Interviewer: The target is the bacterial crossover junction endodeoxyribonuclease RuvC: MPNSRLILGIDPGTALVGWGVVCQQGNKLSLRAVGCIKNTPQMPQSERLLRIYEQTTKILAEYKPDVAAVEKLFFTKNITTGMSVSQARGVILLTLIQSGIKLAEYGPEQVKLSVCGYGRADKKQVQTMVKRLLGLKEIVKPDDAADALATAICHAQSSILDRVKIKKKN

The starting nanobody, numbered sequentially along its chain, is: QVQLVESGGGMVQPGGSLRLSCAASGFTFSIVPMSWVRRAPGKGPEWVSTIFLIGGFTNYADSVKGRFTISRDNAKNTLYLQMNSLKPEDTALYYCAAVLVGRAGYHWGQGTQVTVSS

Modelled complex:
Amino acid sequence: MPNSRLILGIDPGTALVGWGVVCQQGNKLSLRAVGCIKNTPQMPQSERLLRIYEQTTKILAEYKPDVAAVEKLFFTKNITTGMSVSQARGVILLTLIQSGIKLAEYGPEQVKLSVCGYGRADKKQVQTMVKRLLGLKEIVKPDDAADALATAICHAQSSILDRVKIKKKN
Amino acid sequence: QVQLVESGGGMVQPGGSLRLSCAASGFTFSIVPMSWVRRAPGKGPEWVSTIFLIGGFTNYADSVKGRFTISRDNAKNTLYLQMNSLKPEDTALYYCAAVLVGRAGYHWGQGTQVTVSS
Repeated sequence: MPNSRLILGIDPGTALVGWGVVCQQGNKLSLRAVGCIKNTPQMPQSERLLRIYEQTTKILAEYKPDVAAVEKLFFTKNITTGMSVSQARGVILLTLIQSGIKLAEYGPEQVKLSVCGYGRADKKQVQTMVKRLLGLKEIVKPDDAADALATAICHAQSSILDRVKIKKKN
Repeated sequence: QVQLVESGGGMVQPGGSLRLSCAASGFTFSIVPMSWVRRAPGKGPEWVSTIFLIGGFTNYADSVKGRFTISRDNAKNTLYLQMNSLKPEDTALYYCAAVLVGRAGYHWGQGTQVTVSS
């Protein structure tokens, strides 16, 4: 059987932290697991961060992914949302590093380009392609889980492209 | 260096068909997702279609679904776009693009002109 690898995608959203585990065997992808870490607005920030740490640790222990793919954060959007996402993202990155999991980071346009074929795809187009690429019967919900899977798919595409040879111009 | 050379453009009446070709060289064509992008006069680039390696899937802009078909021949390092039921709004310079992962971007060809008019 061809070698396989597990890719964990994580998307720290405003209310939920989406996550998904994708199995890659060559150029075929399948869904291994998907879910969310719920961060309600009523929960104090310190408790939300602790929960993210604990739940991420459990996910890593259960699935033991070969790599985790996380979306890069850009502060060109709502500042309040960006600050909350930054805190959650920081905890997730620290947890990954402490657990010895390889980290890969991707920009939002790069994720869209890899999943949909162009960098300005809308959310519906991303969700449709996640469903198709993973062979699913229904659109993944919630949106944060679909976005996490999109990031994992982006890593799968990038790892294939690392084998591309480009001839130099003389 | 990546080289992409488009061909097959021309003038056609509404409802007609054209098949575009893109000859690729200078990279490992068979494992790279490939796209068609078009630029109508006075407009910016508009994505048309992508063919992926993963799963062998294709994706199309809504404006061309059901009318255009993207395909590739890895033995000939050639990408194709079959365009049927052409409309005047399909008039554009059509570019072949290699989707090489980096921050965001394509490696582009020089384009082939498609003109749909009565």

Designer: Every structure and binding effect here is inferred by computation rather than measured.

Interviewer: Does swapping the binder's tyrosine 106 to histidine reduce its affinity?

Designer: No, predicted affinity seems steady. In CDR3, histidine still rests against target Leu113 but loses tyrosine's hydrogen bond to the Gly117 backbone. New hydrogen bonds from binder Arg103 may compensate. The start remains the running best.

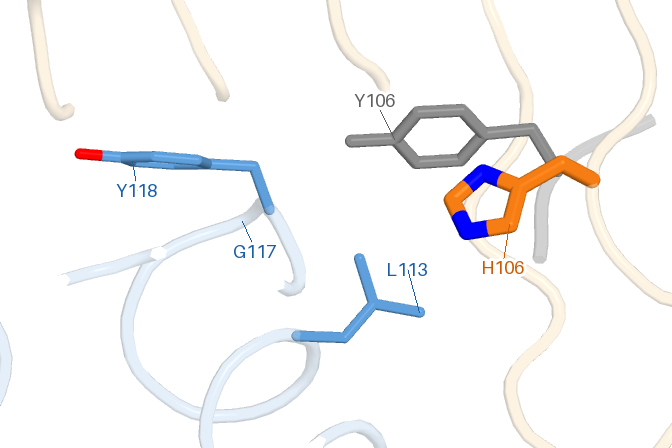
Tyrosine 106 to histidine, with the old side chain gray, the new one orange, and target Leu113, Gly117 and Tyr118 blue. Dashes in these pictures mark polar contacts in a single prediction; some don't hold up in repeat predictions, and the text doesn't count them.

Interviewer: Would dropping asparagine 59 to phenylalanine from the panel mean missing a better binder?

Designer: No, drop it; predicted binding declines sharply. This CDR2 asparagine hydrogen-bonds to the target's Cys116 backbone and touches Met129. Phenylalanine's side chain cannot make that bond, though the variant has no reliable pose to confirm a cause.

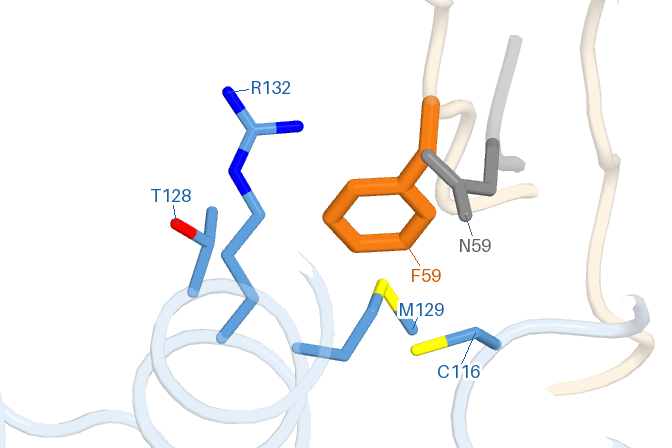
Asparagine 59 to phenylalanine, with target Cys116, Met129 and Arg132.

Interviewer: Would threonine 28 to valine tighten or loosen the grip?

Designer: Loosen it, by prediction. In CDR1, Thr28 touches target Val164 and bonds to the Lys165 backbone through both its backbone and side chain. Valine's lack of a hydroxyl may matter, but the variant's placement is uncertain.

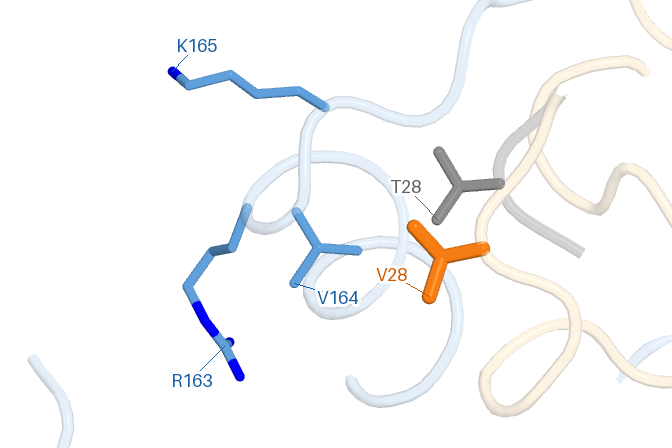
Threonine 28 to valine, with target Arg163, Val164 and Lys165.

Interviewer: Predict the direction in which isoleucine 54 to asparagine shifts affinity.

Designer: Downward; computed affinity drops. This CDR2 isoleucine nestles among target Leu29, Ala156, Gln157 and Ile160. A polar amide probably suits that largely hydrophobic patch poorly, although its contacts cannot be dependably modelled.

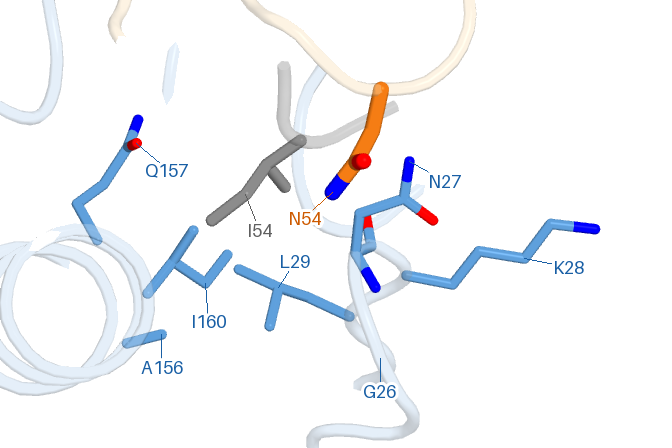
Isoleucine 54 to asparagine, laid onto the earlier design's pose, with target Leu29, Ala156, Gln157 and Ile160.

Interviewer: Hypothetically, would glycine 102 to arginine make binding worse or better?

Designer: Better, by prediction. The CDR3 glycine only grazes target Gln110, whereas arginine bonds to it through its own backbone and forms a salt bridge with target Asp162. Binder Val101 gains contacts too. Together these seem to outweigh losses that include two backbone bonds to target Lys167. This becomes the running best.

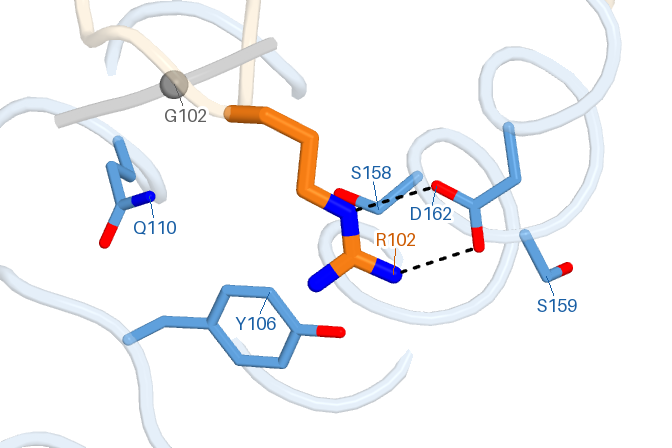
Glycine 102 to arginine, with target Gln110, Ser158 and Asp162.

Interviewer: Does valine 32 to tyrosine reduce affinity from there?

Designer: No, modelled affinity seems steady. The CDR1 valine lies against target Leu161 and Val164, while tyrosine just brushes Leu161. Added contacts from binder Arg102 may offset that. Valine stays.

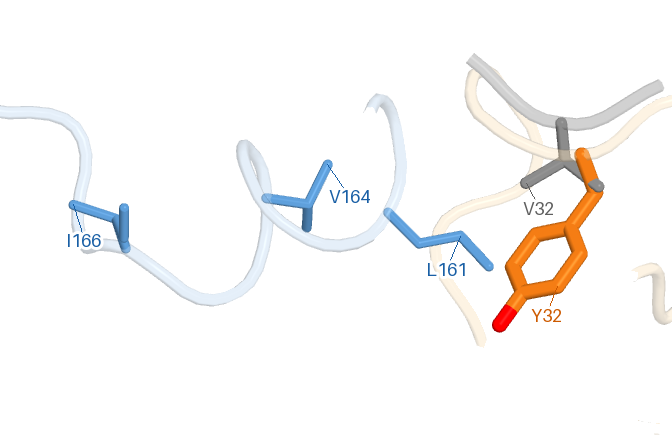
Valine 32 to tyrosine, with target Leu161, Val164 and Ile166.

Interviewer: Would I miss a better binder by dropping phenylalanine 52 to glutamine?

Designer: No, predicted binding declines. The CDR2 ring presses against target Val115, Cys116, Gly117 and Met129. Glutamine instead hydrogen-bonds to the target backbone at Ser114 and Val115, apparently a poor trade for that packing.

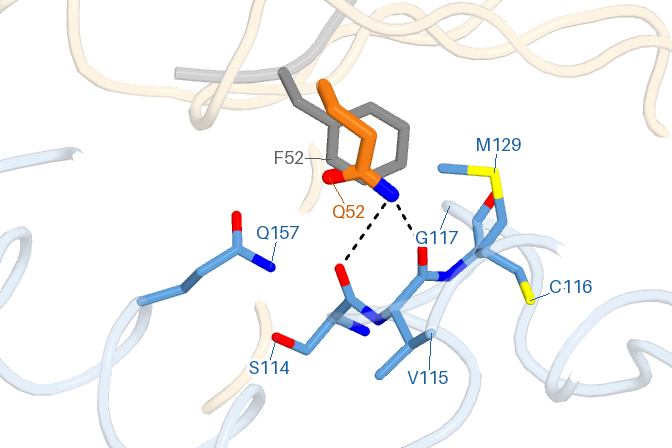
Phenylalanine 52 to glutamine, with target Ser114 through Gly117 and Met129.

Interviewer: Would glycine 105 to phenylalanine tighten or loosen the grip?

Designer: It is expected to loosen it. This CDR3 glycine hardly reaches target Leu113, and the ring finds no lasting partner. Binder Arg102 and Tyr106 each lose a hydrogen bond, suggesting that the bulk disturbs the loop.

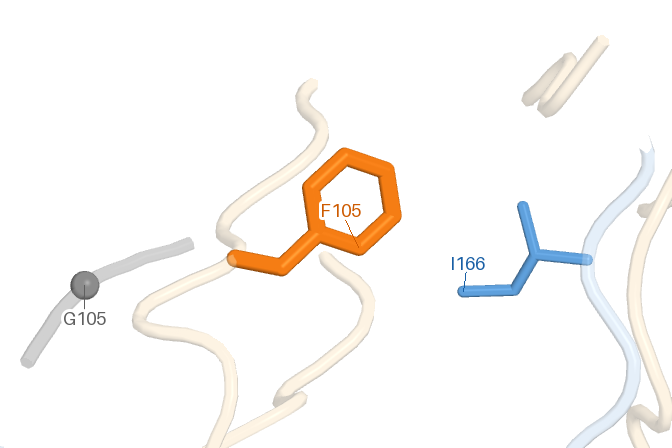
Glycine 105 to phenylalanine, with the old binder laid onto the new pose and target Ile166 drawn.

Interviewer: Which way does phenylalanine 57 to valine shift affinity?

Designer: Upward; predicted affinity rises. Both side chains meet target Arg132 and Leu133 from CDR2. Binder Phe52 now reaches that leucine too, perhaps because valine leaves room, but other contacts disappear, so the explanation is incomplete. Val57 joins Arg102 in the running best.

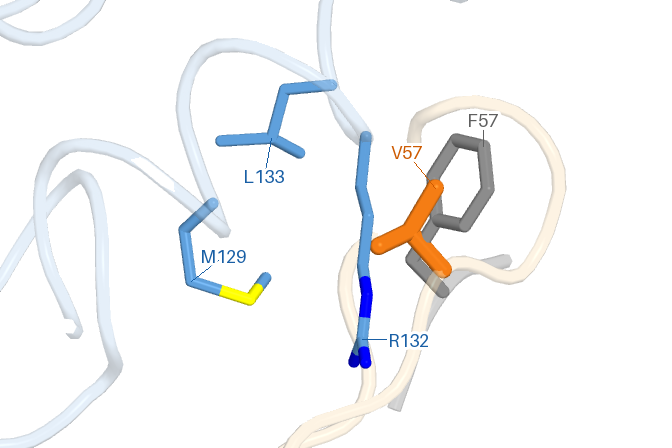
Phenylalanine 57 to valine, with target Met129, Arg132 and Leu133.

Interviewer: Would asparagine 59 to tryptophan make binding worse or better?

Designer: Worse, as computed. Tryptophan keeps the bond to target Cys116 and the contact with Met129, and also reaches Gln125. However, binder Val57 loses target Arg132. Considering phenylalanine's result here too, a large ring may be hard to accommodate.

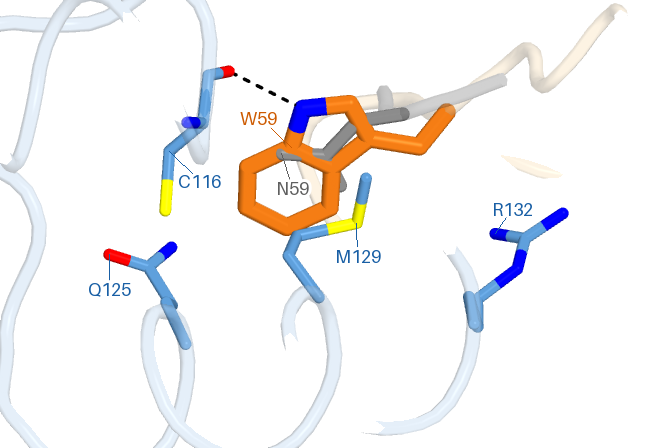
Asparagine 59 to tryptophan, with target Cys116, Gln125, Met129 and Arg132.

Interviewer: Does valine 32 to tyrosine reduce affinity now that the binder carries Val57?

Designer: Yes, predicted affinity seems to decrease. Either residue touches target Leu161, and the small shifts elsewhere offer no clear explanation. A swap that looks neutral in one design need not be so in another.

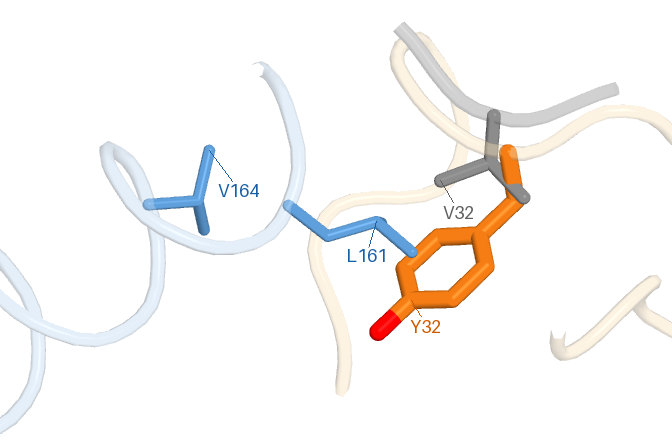
Valine 32 to tyrosine, with target Leu161 and Val164.

Interviewer: If I drop tyrosine 106 to valine, do I miss a better binder?

Designer: No, modelled binding declines. Valine keeps contact with target Leu113 but loses the bond to Gly117, and binder Val101 loses its hold on target Gln110 and Ser114. Histidine gives up the same Gly117 bond without apparent cost, so the surrounding changes may matter.

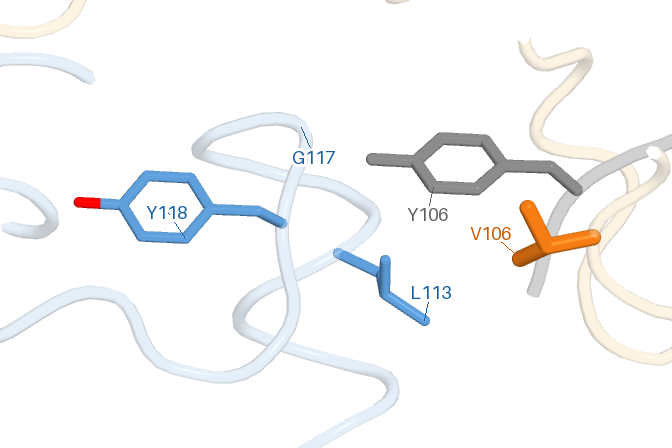
Tyrosine 106 to valine, with target Leu113, Gly117 and Tyr118.

Interviewer: Would glycine 55 to arginine tighten or loosen the grip?

Designer: Tighten it, the prediction says. In the running best, this CDR2 glycine has no consistent partner. Arginine hydrogen-bonds to the target backbone at Leu29, Leu133 and Leu134 and lies along Leu133 through Gly135. Its reach and multiple donors plausibly suit the carbonyls there. Arg55 is carried forward.

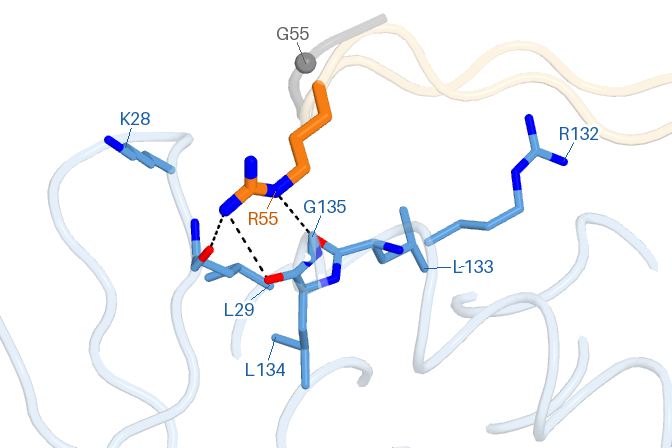
Glycine 55 to arginine, with target Leu29, Leu133, Leu134 and Gly135.

Interviewer: Predict how arginine 102 to lysine shifts affinity.

Designer: In neither direction; computed affinity is about unchanged. Lysine preserves the backbone bond to target Gln110 and the salt bridge with Asp162, suggesting that either long, positive side chain serves. Arginine stays.

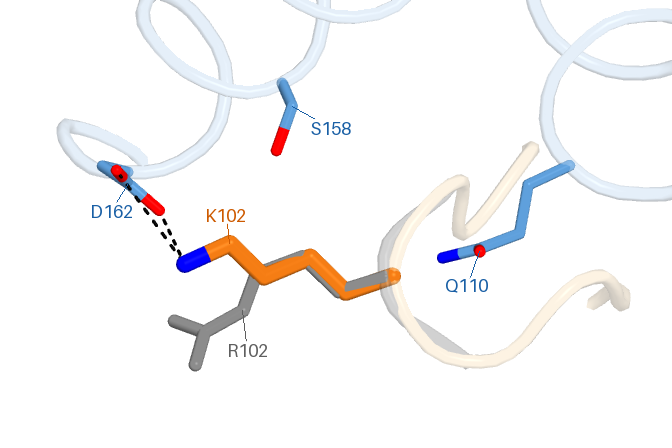
Arginine 102 to lysine, with target Gln110, Ser158 and Asp162.

Interviewer: Hypothetically, would phenylalanine 52 to tyrosine make binding worse or better?

Designer: Far worse, by prediction. Tyrosine hydrogen-bonds to the target backbone from Ser114 through Gly117, but gives up packing against Ser114 and Cys116. Binder Arg55 and Val57 each lose a contact as well. As with glutamine, polar bonds seem no substitute for a snug nonpolar ring.

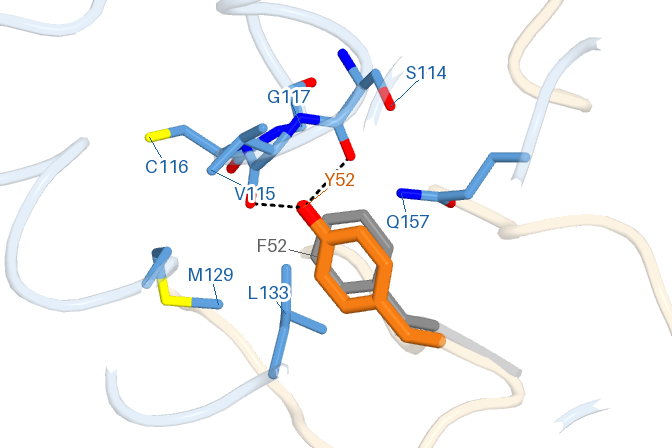
Phenylalanine 52 to tyrosine, with target Ser114 through Gly117, Met129 and Leu133.

Interviewer: Does serine 35 to aspartate reduce affinity?

Designer: Yes, modelled affinity seems to decrease. Both residues at this CDR1 position only skim target Gly117. Partly burying an unpaired charge could be costly, but the contacts leave the cause open.

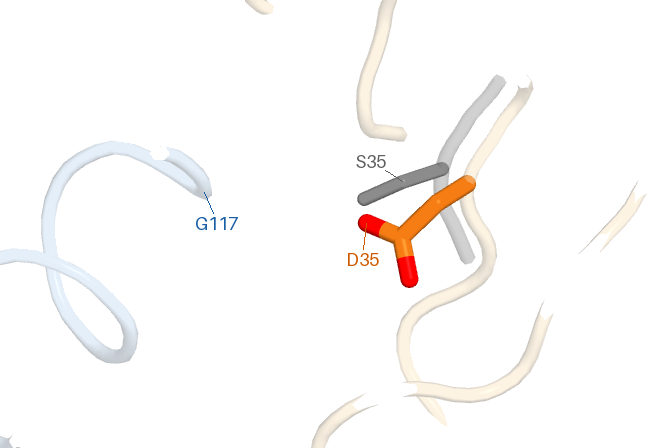
Serine 35 to aspartate, with target Gly117.

Interviewer: Would leaving out glycine 26 to glutamate mean missing a better binder?

Designer: No, it is expected to bind about the same. The CDR1 glycine's backbone bond to target Lys167 disappears, and glutamate makes no stable replacement, so that bond seems dispensable. Glycine stays.

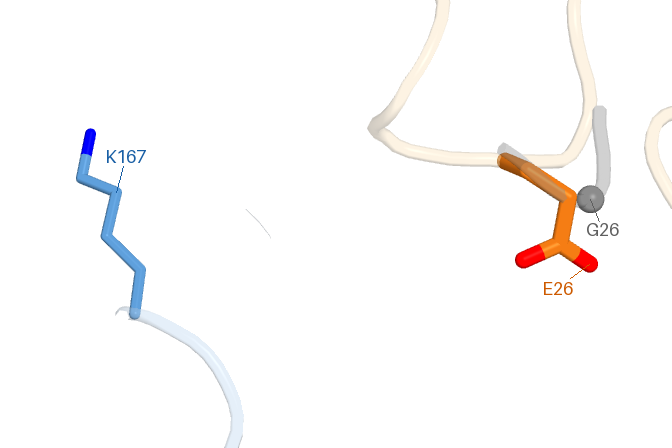
Glycine 26 to glutamate, with target Lys167.

Interviewer: Would tyrosine 106 to phenylalanine tighten or loosen the grip?

Designer: Loosen it greatly, as predicted. The ring still meets target Leu113, but without the hydroxyl it cannot bond to Gly117. That probably contributes, yet histidine and valine also lack the bond and cost less in their respective designs, so it cannot explain the whole drop.

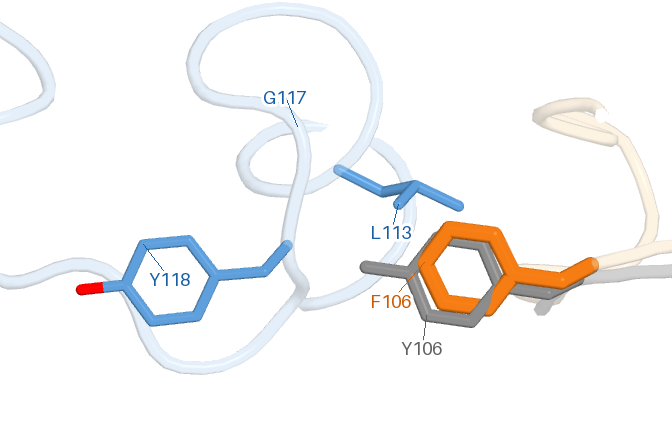
Tyrosine 106 to phenylalanine, with target Leu113, Gly117 and Tyr118.

Interviewer: Which variant ranks highest overall?

Designer: The one combining glycine 55 to arginine, phenylalanine 57 to valine and glycine 102 to arginine. It is predicted to bind far better than the start, with a confidently modelled interface. Its sequence is: QVQLVESGGGMVQPGGSLRLSCAASGFTFSIVPMSWVRRAPGKGPEWVSTIFLIRGVTNYADSVKGRFTISRDNAKNTLYLQMNSLKPEDTALYYCAAVLVRRAGYHWGQGTQVTVSS

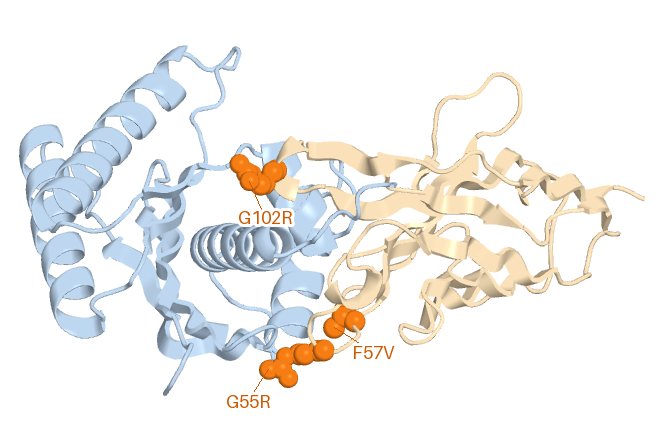
The whole final complex, with the target pale blue, the binder pale orange and the side chains that differ from the start as orange spheres.

Interviewer: What does this target want from a binder?

Designer: The predictions favor hydrophobic packing supported by well-placed polar contacts. In the binder's CDR2, that means phenylalanine at 52 against target Val115 and Met129, nonpolar isoleucine at 54 beside target Leu29, and compact valine at 57 on target Leu133. Arginine at 55 and asparagine at 59 supply bonds to the target backbone, as does threonine at 28 in CDR1.

In CDR3, they favor arginine or lysine at 102 facing target Asp162, and tyrosine at 106 spanning target Leu113 and Gly117. On the binder, they argue against polar replacements at 52 or 54, large rings at 59 or 105, tyrosine at 32, aspartate at 35, and nonpolar replacements at 28 or 106.